# Editing a nanobody against UPF0102 protein AMED_1967

Target, UPF0102 protein AMED_1967 from Actinomycetes: MTGTDELARHRRDLGAWGEDIALGYLRDRGLVLLARNWRCREGELDLVFTDRTRIIVCEVKTRSGTEFGLPTETVTEEKAGRVRRAAQRWLREFRLGWCSVRYDVVTILAEPGTRPRLQHIEAAF

Starting nanobody, numbered sequentially along the chain: QVQLQESGGGLVQPGGSLRLSCAASGFTIRVNDMSWVRQAPGEGREWVSDIYYPRNRKFYADSVKGRFTIARDNVKNTLYLLMDSLKSDDTAVYYCARAEFPTEDDEDDGFEHWGQGTQVTVSS

Predicted starting complex, target first:
């Protein structure tokens, strides 16, 4: 097992944990989960919820570093485009008719040695 | 009527070990995020460790990382803190708590319930 394989496993585990946290956080705020880790040819959706009036697509980002480099927390326009296209595919596949969609970001900051924290940005893109 | 009862504290010499227990009633530890927090005399509360549902992912403060282990026994509905290589700076009252995940707000919204605590004293 190389060090690169170990890092990839840690990132997958951390990402799965971040999604678990975001899921619990959003459920506690009254949202109902409709899909998790849904994939299609156009992209992928981390979490899909409803608040009973609209669809909320939530991108989850988990960060664990405090080392060098400038932090970048935004979703790029390219990524946003893929998420929007995947969301439209999801709506068509599940035949949901007209739905308003909001795109959120949840960021989990999991720096070693400190208690992890969460940021939720509604309508982030 | 959520209740948490800590036990297992005591007087120990530096380098010693203790196992703290936290028995829960009124809720199920398995499906909740749980924390250990400590408070030294004259100090504010200091977060020690978290364990998260459902994957039992564990986090530790730098001051205890490598020396303490958080764990839970779902059959006994009990949370544990296994403490090794104890130092005088670990002297405190230790509390377990059910916790909400903290947000970036400055408000304290991370701990819902507290036990009565158990005293750990590390002295030569």
């Amino acid at each position: 097992m190389t060090g690169t394989d170990e890092l990839a496993r840690h990132r997958r585990d951390l990402g799965a944990w971040g999604e678990d946290i975001a899921l619990g956080y959003l459920r506690d705020r009254g949202l109902v989960l409709l899909a998790r880790n849904w994939r299609c040819r156009e992209g992928e959706l981390d979490l899909v919820f409803t608040d009973r009036t609209r669809i909320i697509v939530c991108e989850v980002k988990t960060r664990s570093g405090t080392e060098f480099g400038l932090p970048t927390e935004t979703v790029t326009e390219e990524k946003a485009g893929r998420v929007r296209r995947a969301a439209q595919r999801w709506l068509r596949e599940f035949r949901l008719g007209w739905c308003s969609v909001r795109y959120d970001v949840v960021t989990i900051l999991a720096e070693p040695g400190t208690r992890p924290r969460l940021q939720h940005i509604e309508a982030a893109f | 009527q959520v209740q948490l009862q800590e036990s297992g504290g005591g007087l120990v010499q530096p380098g010693g070990s203790l196992r703290l227990s936290c028995a829960a009633s009124g809720f199920t530890i398995r499906v909740n995020d749980m924390s250990w927090v400590r408070q030294a005399p004259g100090e504010g509360r200091e977060w020690v460790s978290d364990i998260y549902y459902p994957r039992n992912r564990k986090f530790y403060a730098d001051s205890v990382k490598g020396r303490f282990t958080i764990a839970r026994d779902n059959v006994k509905n009990t949370l544990y803190l296994l403490m090794d290589s104890l130092k005088s700076d670990d002297t405190a009252v230790y509390y377990c708590a059910r916790a909400e995940f903290p947000t970036e707000d400055d408000e304290d919204d991370g701990f819902e319930h507290w036990g009565q605590g158990t005293q750990v004293t590390v002295s030569s």

Nothing was assayed; all structures and effects on binding were a model's predictions.

## Mutant 1: F101I

In the binder's CDR3, Phe101 lay against target Trp17, Ile21, Ile108, Pro116, Arg117 and Leu118. Isoleucine brought a large predicted gain, and this mutant became the incumbent. Ile101 kept every partner except Ile108, while binder Glu100 came near the like-charged target Asp28. The smaller, branched side chain may fit this hydrophobic patch better, though the contacts alone did not explain the gain.

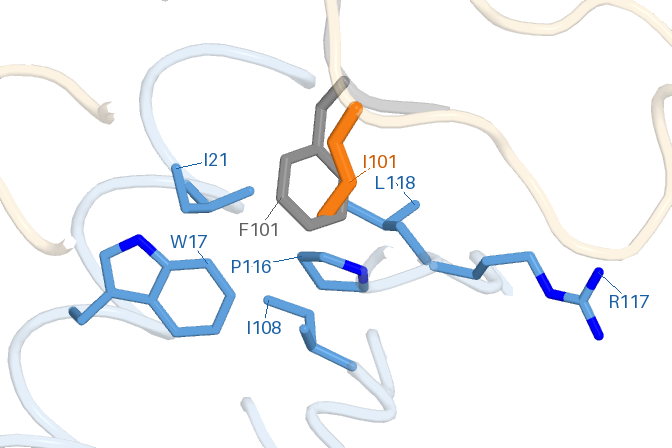
F101I beside target Trp17, Ile21, Ile108 and Leu118, with the old side chain gray, the new one orange and target residues blue. Throughout, dashed lines are the polar contacts of just the one model drawn; the description keeps to bonds found in a majority of the models.

## Mutant 2: D33N

Asp33 in CDR1 only grazed target Ile21. Its amide counterpart was predicted to be tolerated, and the incumbent stood. Asn33 remained just as peripheral, suggesting that the charge mattered little.

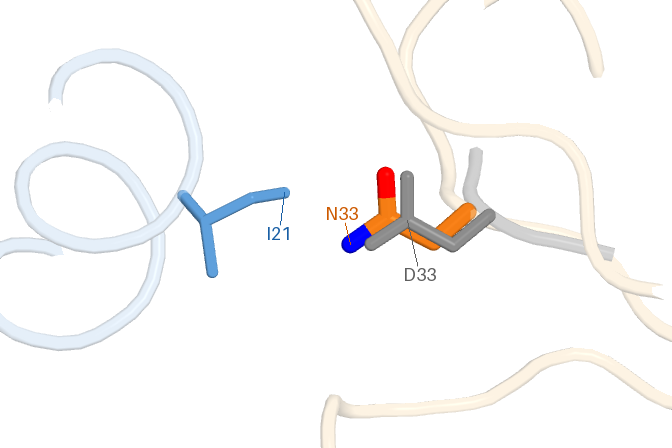
D33N beside target Ile21.

## Mutant 3: Y52L, R57G

In CDR2, Tyr52 rested on target Trp17, Ile21 and Pro116, and Arg57 on target Leu14 and Trp17. The pair of edits ranked far lower and was dropped. Leu52 retained only Ile21, Gly57 scarcely reached Trp17, and contacts shifted elsewhere, with binder Ile101 losing target Leu118. Uncovering the Trp17 ring was a plausible cost.

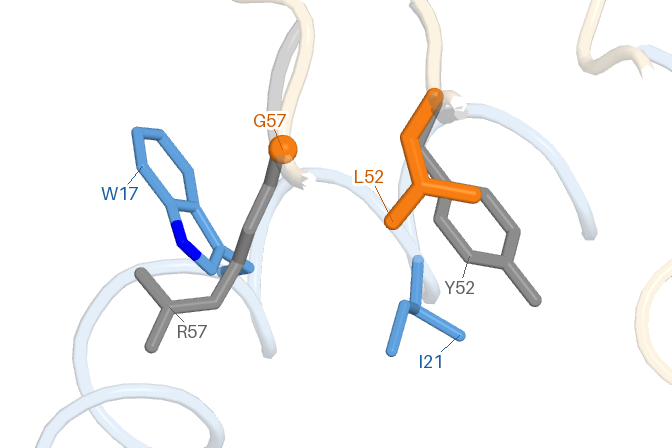
Y52L and R57G near target Trp17 and Ile21, with the old binder superposed on the new pose.

## Mutant 4: P54S, A99S

Pro54 in CDR2 leaned on target Asp20, while Ala99 in CDR3 brushed target Arg115. The calculation favored the two serines, and both entered the incumbent. Ser54 hydrogen-bonded to Asp20, while Ser99 stayed marginal. Binder Arg55 moved away from target Arg36, gaining a salt bridge to target Asp13 and contact with Trp17. Better polar pairing in CDR2 was a likely reason, although neither edit was tried alone.

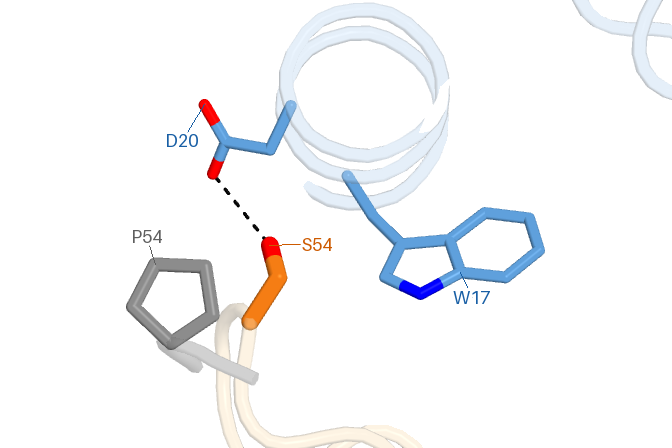
P54S beside target Trp17 and Asp20.

## Mutant 5: R55G, E100R, T103I, E107P

Binder Arg55 met target Asp13, Ala16 and Trp17. In CDR3, Glu100 sat near target Asp28, paired with Arg29 and made a backbone hydrogen bond to Arg115. Binder Thr103 touched target Tyr25, and Glu107 had no lasting partner. The combination ranked level with the incumbent and was not kept. Gly55 and Pro107 made no stable contact, Arg100 preserved the backbone bond, and Ile103 added target Leu118. Losses and gains may have cancelled.

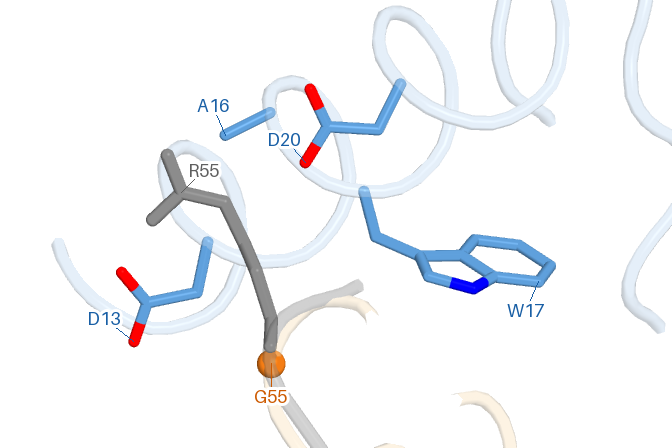
R55G near target Asp13, Ala16, Trp17 and Asp20.

## Mutant 6: S54G, R55A, R57N, F59V

Across CDR2, Ser54 bonded to target Asp20, both arginines paired with target Asp13, and Phe59 covered target Trp17, Ala110 and Pro116. Shortening all four caused a large predicted loss. The Asp20 bond, the Asp13 salt bridges and the Ala110 contact vanished, and new hydrogen bonds from CDR3 apparently could not compensate.

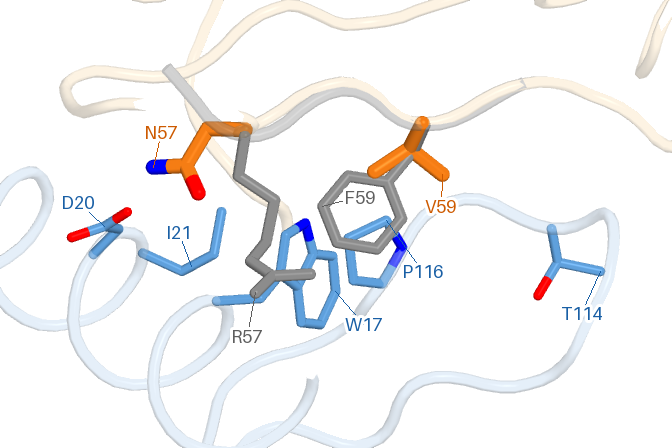
R57N and F59V near target Trp17 and Pro116, with the old binder superposed on the new pose.

## Mutant 7: S99E, D109E

In CDR3, Ser99 lay at the edge of target Arg115, to which Asp109 made a backbone hydrogen bond. The two glutamates were strongly disfavored. The binder could not be placed reliably, leaving no contacts to interpret. Crowding near Arg115 may have outweighed any charge attraction.

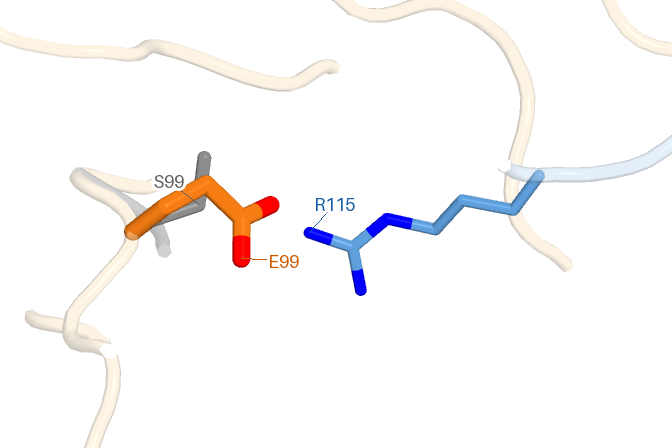
S99E near target Arg115, with the mutant superposed on the earlier pose.

## Mutant 8: T103L

Binder Thr103 rested against target Tyr25. Leucine was predicted to be neutral, so the incumbent remained. Leu103 added contact with target Leu118 and a backbone hydrogen bond to Arg117, but these evidently counted for little.

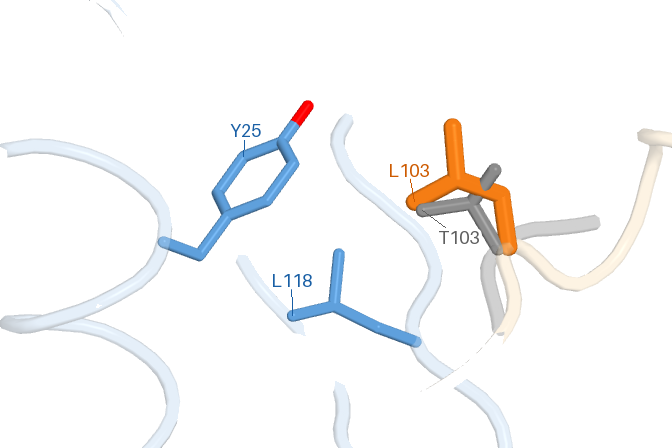
T103L beside target Tyr25 and Leu118.

## Mutant 9: F59Y, T103D

Binder Phe59 contacted target Trp17, Ala110 and Pro116, and binder Thr103 met target Tyr25. The more polar pair ranked about the same and was set aside. Tyr59 kept the ring's partners, and Asp103 hydrogen-bonded to Tyr25, suggesting that both sites could accommodate a polar group.

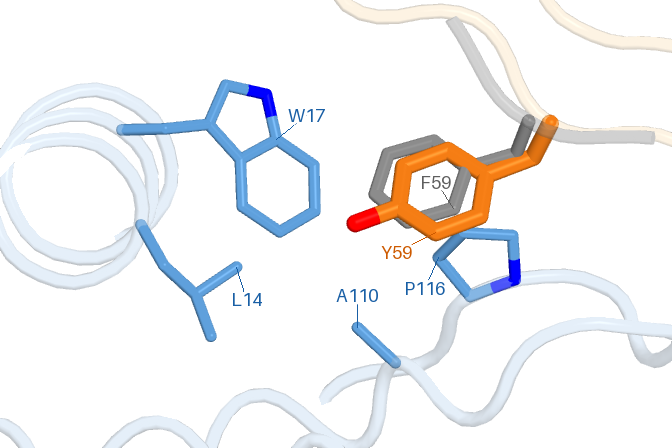
F59Y among target Leu14, Trp17, Ala110 and Pro116.

## Mutant 10: S35Y

Ser35 in CDR1 made only glancing contact with target Arg115. Tyrosine was predicted to be severely damaging. No dependable complex emerged; the ring probably needed space occupied by Arg115 or the binder residues around it.

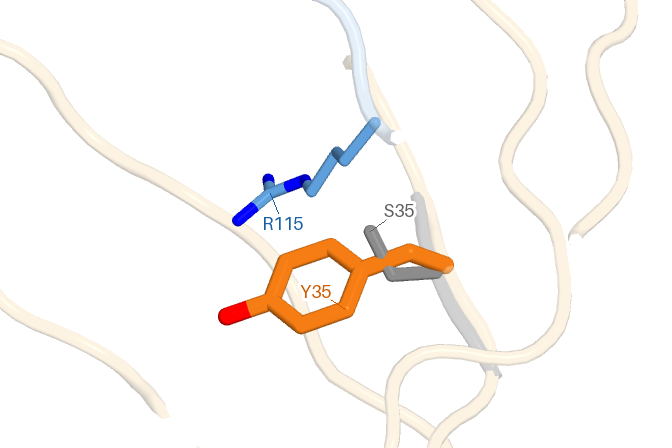
S35Y near target Arg115, with the mutant superposed on the earlier pose.

## Mutant 11: S54Y, R55W

Binder Ser54 bonded to target Asp20, and its neighbor Arg55 reached target Asp13, Ala16 and Trp17. The aromatic pair ranked lower. Tyr54 lay against target Asp20 and Ile21, while Trp55 took over the hydrogen bond to Asp20 but gave up the Asp13 salt bridge. Two bulky rings may suit this acidic stretch of helix poorly.

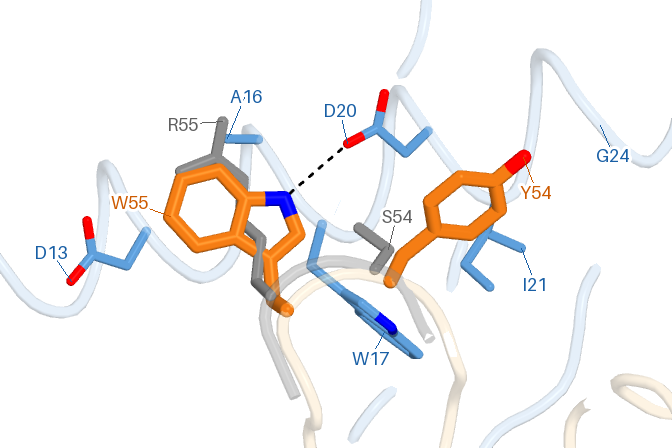
S54Y and R55W near target Asp13, Trp17, Asp20 and Ile21.

## Mutant 12: R55Y

Binder Arg55, salt-bridged to target Asp13 and lying over Ala16 and Trp17, was now replaced alone. The edit was predicted to be tolerated, without displacing the incumbent. Tyr55 touched all three residues, so packing could apparently substitute for the salt bridge.

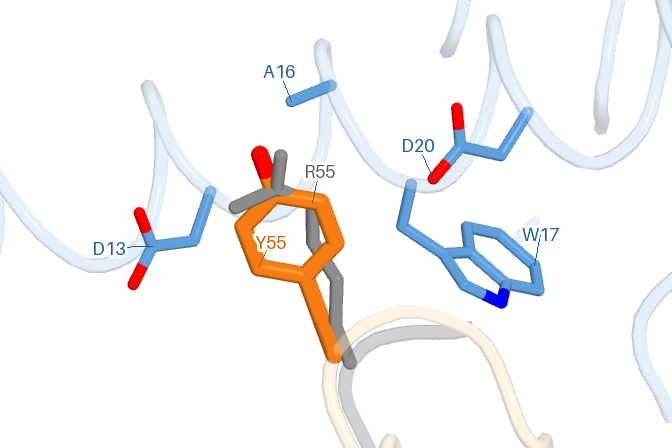
R55Y beside target Asp13, Ala16, Trp17 and Asp20.

## Mutant 13: D50N, R55K

Two CDR2 salt bridges joined Asp50 to target Arg115 and Arg55 to target Asp13. The edits produced a large predicted loss. Both bridges disappeared, with Asn50 merely skimming target Arg115 and Pro116, and Lys55 target Ala16. Since position 55 had tolerated losing its bridge, neutralizing Asp50 was the likelier cause, though it was not isolated.

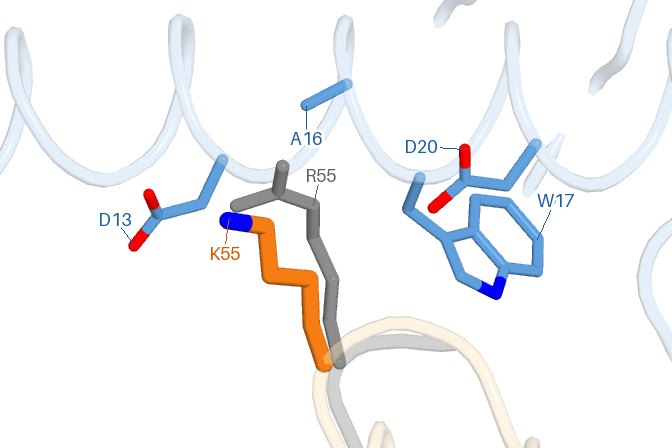
R55K near target Asp13, Ala16, Trp17 and Asp20.

## Mutant 14: R55N, F59R, P102Y, G110D

Binder Arg55 and Phe59 both touched target Trp17. In CDR3, Pro102 lay along target Arg115 to Arg117 and shared a backbone hydrogen bond with Leu118, while Gly110 grazed target Arg115. This mutant ranked far below the incumbent. Its placement was uncertain, so no single edit could be blamed. Charge at position 59 and bulk at 102 were both possible causes.

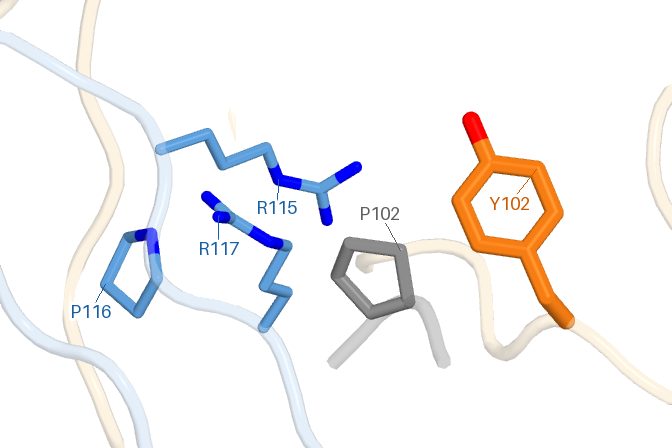
P102Y near target Arg115, Pro116 and Arg117, with the mutant superposed on the earlier pose.

## Mutant 15: V31T, R57M, T103L, F111Y

Val31 in CDR1 had no persistent contact, and binder Arg57 met target Asp13, Leu14 and Trp17. In CDR3, Thr103 touched target Tyr25 and Phe111 touched target Arg115. Together the edits were predicted to be advantageous, and all were carried forward.

Met57 kept its three neighbors without the salt bridge, Leu103 added target Leu118, and Tyr111 gained a hydrogen bond to Arg115. Thr31 stayed uninvolved. T103L alone had been neutral, so methionine's nonpolar packing or the new hydrogen bond may have helped, but their shares could not be separated.

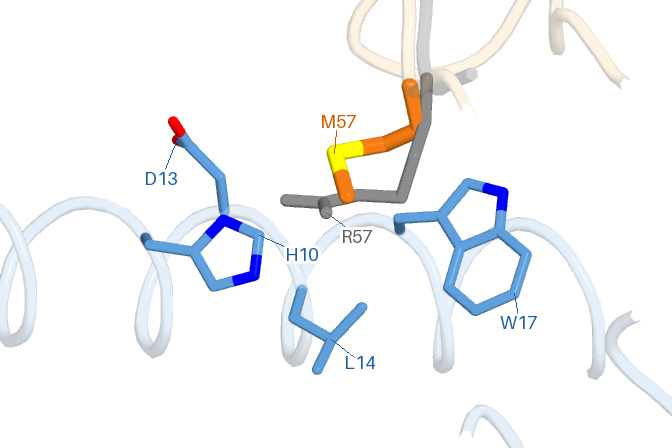
R57M among target His10, Asp13, Leu14 and Trp17.

## Mutant 16: E100R, L103K

Binder Glu100 sat near target Asp28, and binder Leu103 covered target Tyr25 and Leu118. The calculation was indifferent to the basic pair, which was not adopted. Arg100 removed the acidic pairing and made a backbone hydrogen bond to target Arg115, but Lys103 lost Leu118 and approached target Arg29. One repulsion had perhaps replaced another.

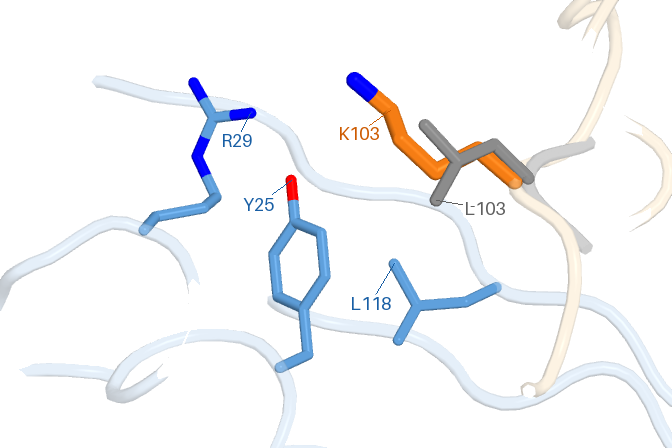
L103K near target Tyr25, Arg29 and Leu118.

## Mutant 17: S54N, I101D, E104Q, Y111W

Binder Ser54 and Tyr111 hydrogen-bonded to target Asp20 and Arg115, respectively. In CDR3, Ile101 occupied the hydrophobic patch, and Glu104 met target Leu109, Gln119 and the Leu118 backbone. The set was heavily disfavored. Asp101 left the patch for target Arg29 and Asp28, Gln104 lost the backbone bond, and Asn54 and Trp111 kept contact without hydrogen bonds. The cost of burying a carboxylate at 101 probably contributed.

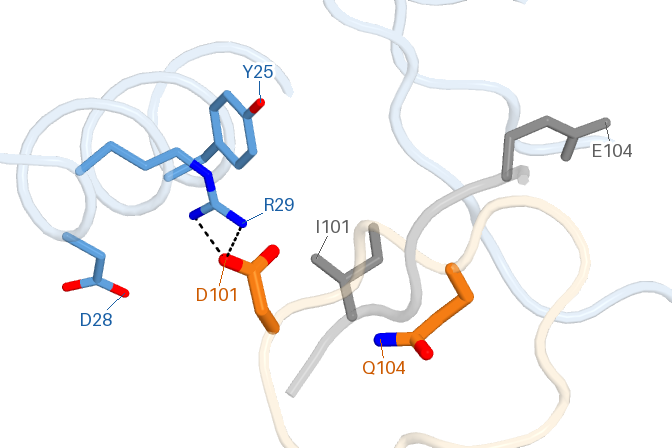
I101D and E104Q with target Tyr25, Asp28 and Arg29, the old binder superposed on the new pose.

## The final incumbent

Mutant 15 was the best design and ranked far higher than the start, carrying V31T, P54S, R57M, A99S, F101I, T103L and F111Y.

Final sequence: QVQLQESGGGLVQPGGSLRLSCAASGFTIRTNDMSWVRQAPGEGREWVSDIYYSRNMKFYADSVKGRFTIARDNVKNTLYLLMDSLKSDDTAVYYCARSEIPLEDDEDDGYEHWGQGTQVTVSS

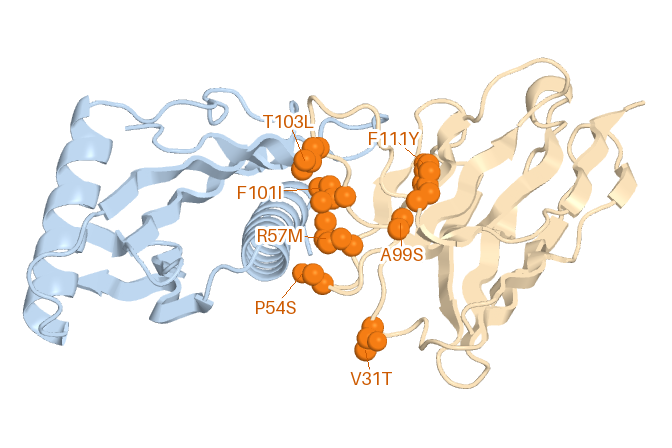
The final complex, with the target pale blue, the binder pale orange and side chains that differ from the start as orange spheres.

## What this target wants from a binder

The predictions favored nonpolar cover over target Trp17, Ile21 and Pro116. Isoleucine at binder position 101 was the only edit to give a gain alone. The favored design also had aromatic rings at 52 and 59, a long side chain such as methionine at 57, and a small hydrogen-bond donor at 54 facing target Asp20.

Around target Arg115, the preferred binder offered framework Trp47, an acid at 50 and tyrosine at 111. Binder Pro102 and Glu104 held the target strand through backbone bonds to Leu118. Binder positions 33, 55, 100 and 103 were more permissive.

The predictions argued against bulk at binder position 35. On the weaker evidence of combined edits, they also disfavored trimming several CDR2 side chains, paired rings at 54 and 55, neutralizing Asp50, glutamates at 99 and 109, and charge in the hydrophobic patch.